# Substitutions in a nanobody against adenosylcobinamide kinase

The target was adenosylcobinamide kinase from Eubacteriales, possibly a single domain of it: MKLIIGGSFQGKSAYAAEHCSPSPIIVDGSVCTQEEILRCDILNHLHLYIRRLLEQSVSEKEIAEQIYNLCKNNPSMYIVCNELGNGVVPMEVFDRRYRETVGRICCNIAKQAEEVIRIVCGIPIVLKK

The binder was a 121-residue nanobody (VHH), starting from this sequence: EVQLVESGGGLVQAGGFLRLSCELRGSTFSTAVLAWFRQAPGKEREFVAGMGNKTLYAEFVKGRFTISRDNAKSTVYLQMSSLKPEDTAIYFCARSKEGYLIAHSDTGFYWGRGTQVTVSS

Modelled complex:
């Protein structure tokens, strides 16, 4: 699978859709189910999916295991995630935990990924191939 | 203007078969992400099946329904088998605007008018 990261509104989802199969099924991490992730072409907003699980009191360890298994069982998917670690450190405890959890999970995904691409102002930067 | 025209609904006995059809007009069919939803009386509209590059089925389908397409006819089908009374609903054809099959609101889709399916016991 391929990991696409960057800031908000940098063209990440457009890049994924352009490089994926025609008529990609896109799944929104803010509202999707695991079954939808298992059968999608593009998982958009992974960071929002992780936020949902944290808000449901799922442990970071369980979240990491779940995401690992989803990647293993859908090895062709594109994963789109916002970078949360490139700014002012949040004051709220939950927001710090959230930022750290997303960062750690993206590191784990990057180890599995065939490619890691960072999008900056619509320009792809290949971090891993 | 994007239009979705459903047909094939009707009354059928439990265990029976129906094939729903939906013709897409006013939009490119071959690259469309298409779906079937259903709404039973007093319930929220729910996803049934979707098709783009891959196919996705709701868990309650469990192999009983098959989504398919005929690009030459710009038509998506829902082949329903082993029908149960709880499958009674209005079935809607939908075209995803951006490729999402599940969205927060109905504005992410172009919708058909729906076709009634009634399964008697």

Residues are numbered sequentially along each chain, not by an antibody scheme. Every structure and outcome here was computed, and none was measured.

The starting site comprised the target's S21–P24 loop, the I25–V27 strand and the nearby E36, R39, C40 and D41. The binder's CDR1 touched the loop, CDR2 reached both the loop and the region around D41, and CDR3 lay along the strand. Each design was built on the best one so far, called the baseline.

## G52→D

The binder's G52, in CDR2, only grazed the target's S23 and I25. Against the baseline, G52→D likely lost on binding by a wide margin and was dropped. No reliable complex emerged. Aspartate probably brought bulk and charge into a tight space beside a hydrophobic side chain.

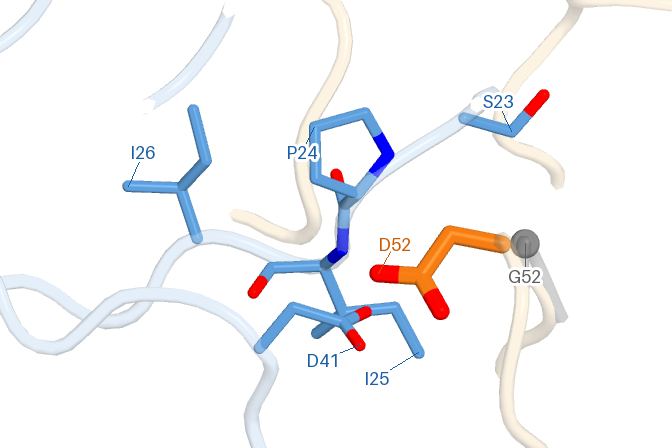
G52→D overlaid on the earlier pose near target S23, I25 and D41, with the old side chain gray, the new one orange and target residues blue. Dashes in these pictures mark polar contacts in a single prediction; the text counts only contacts that most of the models share.

## K54→E

The binder's K54, in CDR2, rested against the target's D41, formed a salt bridge with it and hydrogen-bonded to the backbone of C40. The K54→E variant was predicted to bind far less tightly, so lysine stayed. Its placement was uncertain, but reversing the charge would presumably turn attraction to D41 into repulsion.

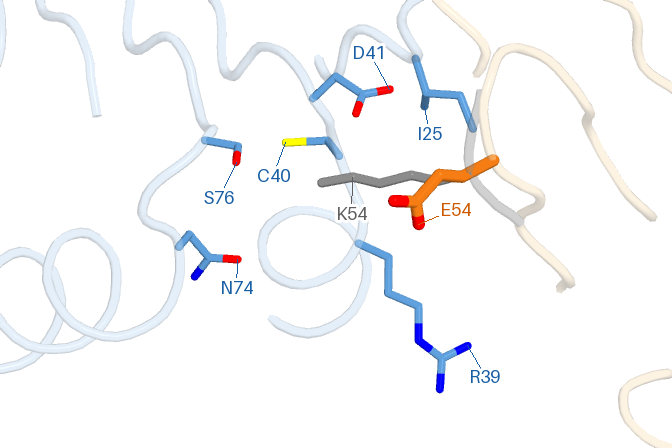
K54→E with target R39, C40 and D41.

## K54→P

Proline was next to replace the lysine paired with the target's D41. This pushed predicted binding sharply downward, without a dependable pose, and was discarded. Proline carries no charge, so losing the lysine's interactions may have been costly even without repulsion, although its ring could also have distorted CDR2.

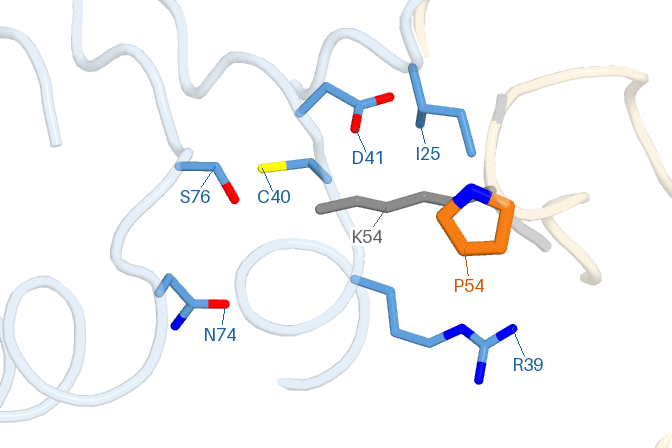
K54→P with target R39, C40 and D41.

## L56→R

The binder's L56, also in CDR2, lay against the target's helical residues E36 and R39. L56→R likely lost heavily to the baseline, which was kept. The variant could not be placed with confidence. Arginine might have paired with E36, but it also put a positive charge near R39 and removed a compact hydrophobic contact.

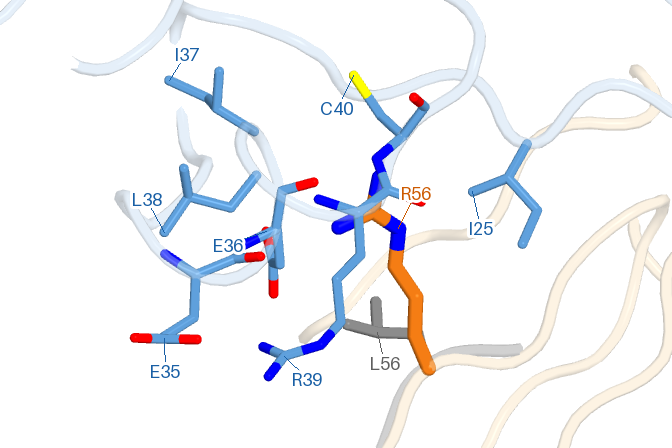
L56→R overlaid on the earlier pose near target I25, E36 and R39.

## G52→S + Y100→L

This design changed the binder's G52, beside target S23 and I25, together with Y100 in CDR3. The tyrosine contacted the target's I26, V27 and D28 and hydrogen-bonded to N44. The variant was predicted to bind much more weakly, and neither substitution was retained. No trustworthy pose resulted. Serine may have crowded CDR2, and leucine lacked the tyrosine's ring and hydroxyl, but their effects could not be separated.

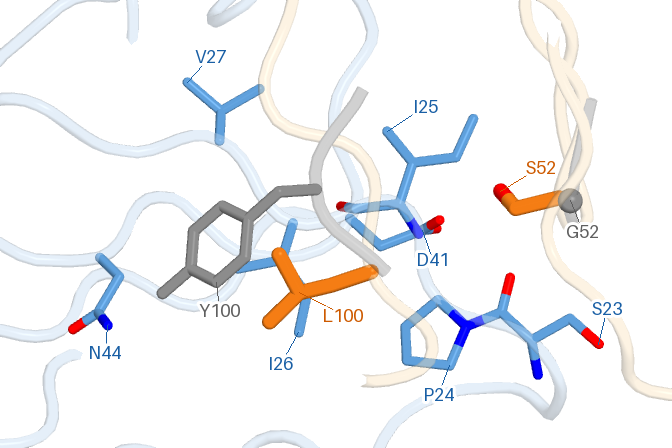
G52→S + Y100→L overlaid on the earlier pose near target S23, I25, I26, V27 and N44.

## Y100→P

Here the binder's Y100, lying along target I26–D28, was changed alone. The substitution moved predicted binding downward and was set aside. The binding mode was unresolved. Proline offers less contact surface and no hydroxyl, and it may have constrained CDR3 where the loop met the target's strand.

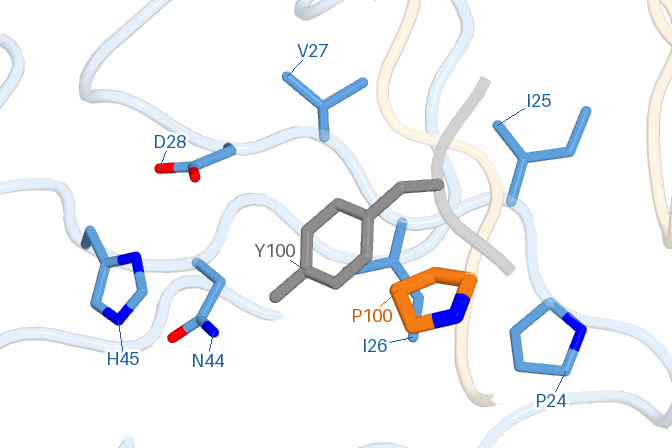
Y100→P overlaid on the earlier pose near target I26, V27, D28 and N44.

## L56→D

The binder's L56, against target E36 and R39, next became aspartate. Compared with the baseline, L56→D likely lost badly on binding, and leucine remained. There was no credible pose to inspect. Since both charges fared poorly here, the leucine's nonpolar surface probably mattered more than any opportunity for a salt bridge.

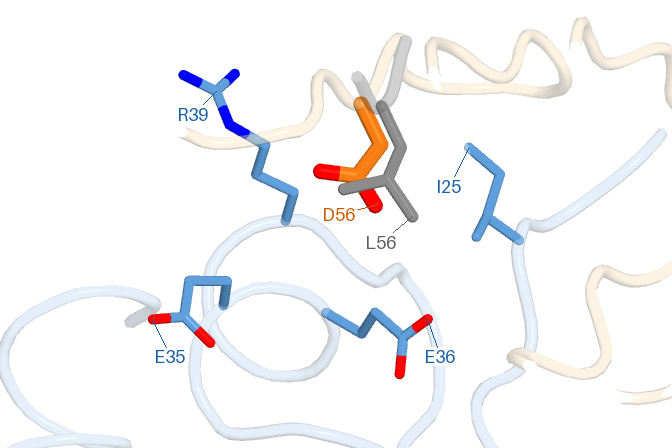
L56→D with target I25, E36 and R39.

## S30→A

The binder's S30, in CDR1, made only glancing contact with the target's S23. The S30→A variant was expected to bind about as tightly as the baseline and was not adopted. Alanine brushed S23 in the same way, suggesting that the serine hydroxyl contributed little.

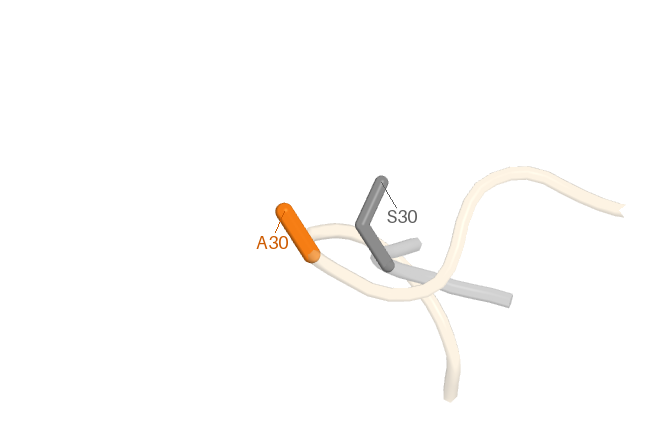
S30→A, with no target residue close enough to be drawn.

## I102→V

The binder's I102, in CDR3, leaned against the target's E36. I102→V pushed predicted binding upward and became the baseline. Valine kept the E36 contact, and the binder's neighboring A103 gained one with target V31. Trimming a carbon while keeping the branched, nonpolar character may have let CDR3 settle closer.

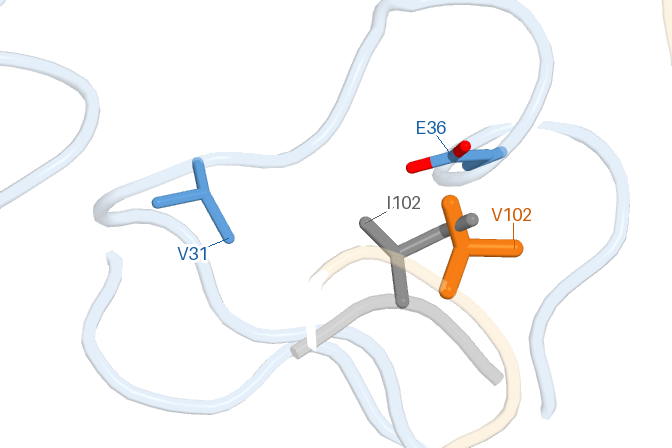
I102→V with target V31 and E36.

## L101→Y

The binder's L101, in CDR3, sat against the target's I25. L101→Y likely lost to the baseline on binding and was not carried forward.

The backbone of Y101 hydrogen-bonded to those of target P24 and I26. The binder's A103 also paired with I26 and touched V27, while Y100 reached P24. However, hydrogen bonds from binder N53 to target S21, G99 to I26 and Y100 to N44 disappeared. CDR3 apparently slid along the strand, perhaps to accommodate the ring, and the new contacts seemed not to repay the cost.

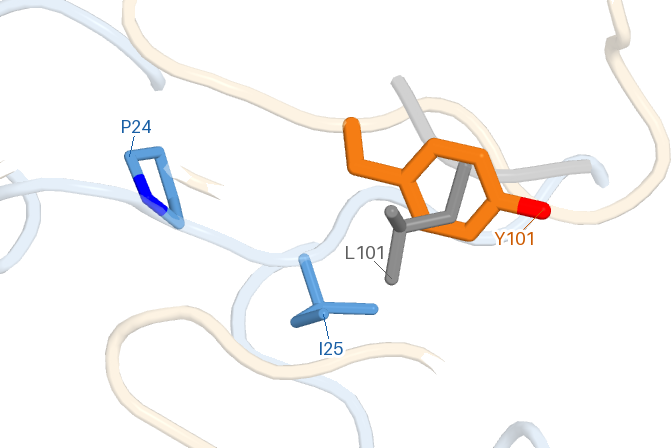
L101→Y with target P24 and I25, the old binder overlaid on the new pose.

## G52→L

The binder's G52, still in light contact with target S23 and I25, next became leucine. The G52→L variant was predicted to bind far less tightly than the baseline and was discarded. It yielded no reliable pose. Since uncharged leucine fared poorly just as aspartate had, the space was probably too small for a side chain of that size, whatever its polarity.

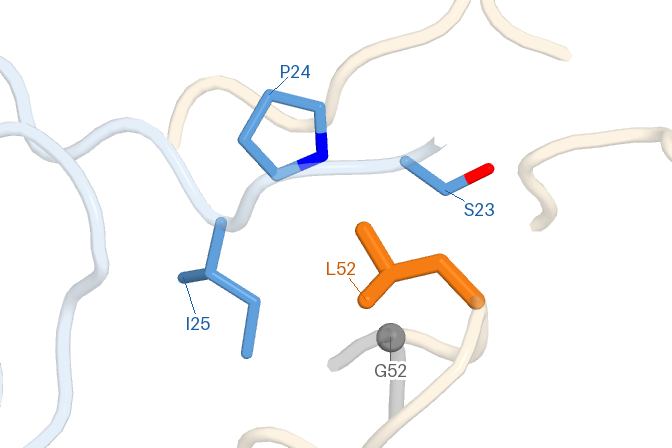
G52→L with target S23, P24 and I25.

## G52→A + A58→T

Both substitutions fell in the binder's CDR2, where G52 skimmed target S23 and I25 and A58 had no persistent target contact. Together they pushed predicted binding upward, and the design became the baseline.

The pose shifted. A52 nestled against S23 and I25, while T58 still made no steady contact. The binder's N53 gained contact with target S23 and hydrogen bonds to the backbone of P22 and S23. Hydrogen bonds from binder T31 to target S23, N53 to S21 and K54 to C40 were lost. A methyl group plausibly filled a small gap at position 52, but neither substitution was tested alone, so the credit belonged to the pair.

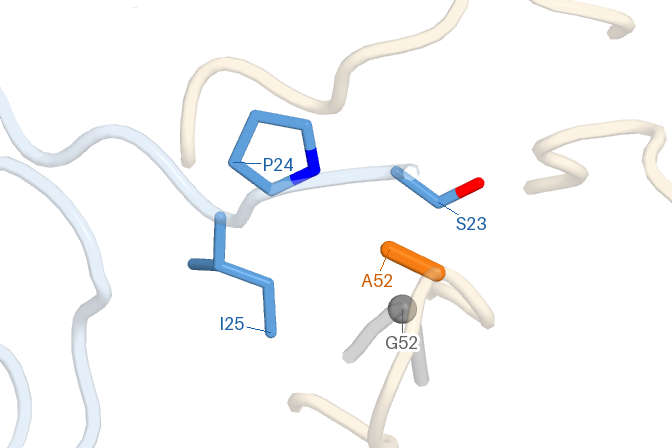
G52→A with target S23, P24 and I25.

## G99→R

In the shifted pose, the binder's G99, in CDR3, only brushed target S23 and P24. G99→R likely beat the baseline on binding and was carried forward. Arginine made the same faint contacts, so these did not explain the gain. A less flexible loop or longer-range attraction to the target's E18 was possible, but neither was established.

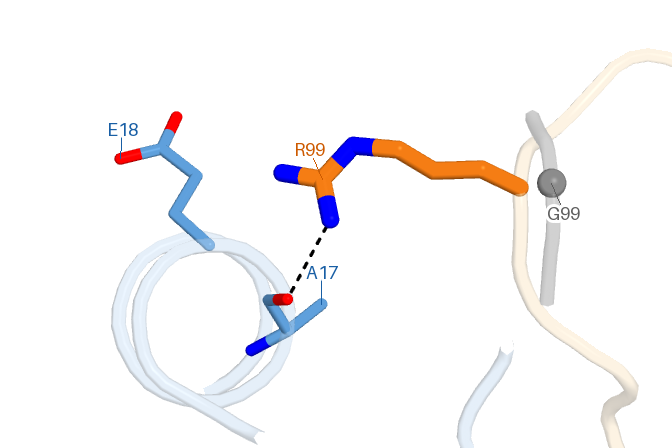
G99→R with target A17 and E18.

## L101→F

By now the backbone of the binder's L101 was hydrogen-bonded to those of target P24 and I26. The L101→F variant was predicted to bind far less tightly, so leucine stayed.

Phenylalanine preserved that pairing and added contact with I25, but CDR2 rearranged. The binder's K54 left I25, touched D41 and regained its hydrogen bond to C40, while L56 met E36. The binder's N53 lost hydrogen bonds to the backbone of target P22 and S23. As with tyrosine, an aromatic ring here seemed to unsettle contacts elsewhere.

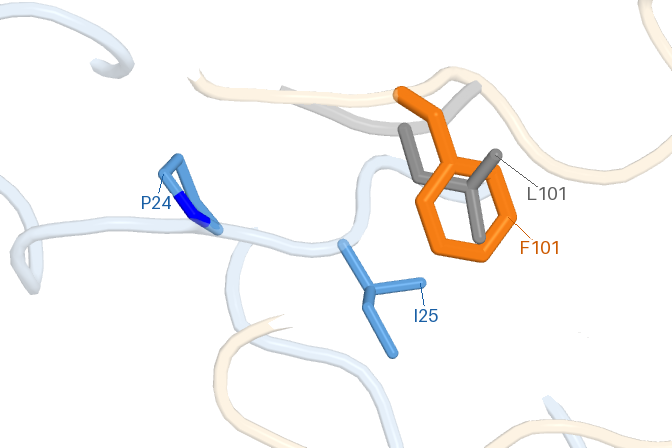
L101→F with target P24 and I25.

## Y100→D

The binder's Y100 now lay against the target's A17, P24 and I26. Y100→D drove predicted binding steeply downward and was dropped. No convincing complex was obtained. A short, charged side chain was probably a poor replacement for a broad ring on this nonpolar patch.

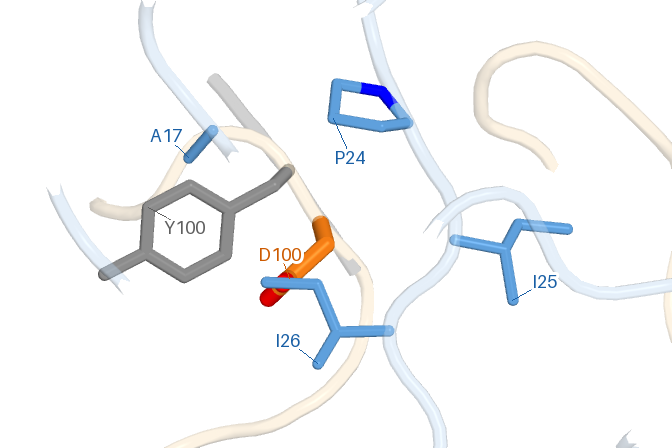
Y100→D overlaid on the earlier pose near target A17, P24 and I26.

## The resulting design

The best design carried G52→A + A58→T + G99→R + I102→V: EVQLVESGGGLVQAGGFLRLSCELRGSTFSTAVLAWFRQAPGKEREFVAGMANKTLYTEFVKGRFTISRDNAKSTVYLQMSSLKPEDTAIYFCARSKERYLVAHSDTGFYWGRGTQVTVSS

It was predicted to bind far better than the starting nanobody, although its modelled interface was only moderately confident.

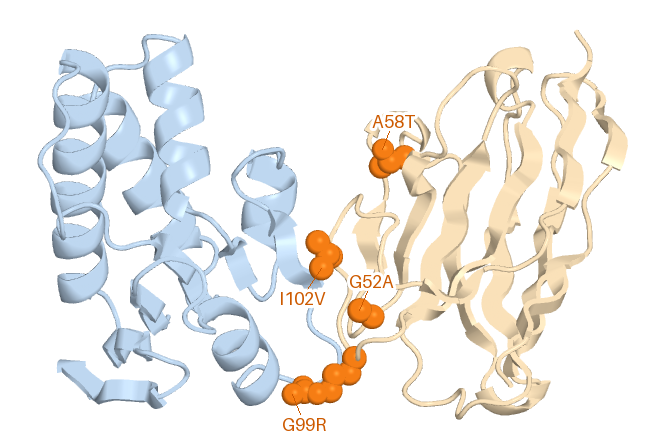
The final complex, with the target pale blue, the binder pale orange and side chains that differ from the start as orange spheres.

## What this target wants from a binder

The predictions favored a CDR3 running along the target's exposed strand, with the backbone of binder L101 pairing with P24 and I26, and that of A103 with I26. They favored tyrosine at binder position 100, covering target A17, P24 and I26, leucine at 101, and valine at 102, finally resting against I26. Arginine at 99 helped for reasons the contacts left open.

In CDR2, they favored a very small side chain at 52, with alanine supported only alongside T58. The binder's N53 supplied hydrogen bonds to the target's S21–S23 loop and D41, though it was never varied. Position 54 favored lysine for its salt bridge to D41, and 56 favored leucine, which ended up against target I25.

The predictions argued against aspartate or leucine at binder position 52, glutamate or proline at 54, either charge at 56, proline or aspartate at 100, and aromatic rings at 101.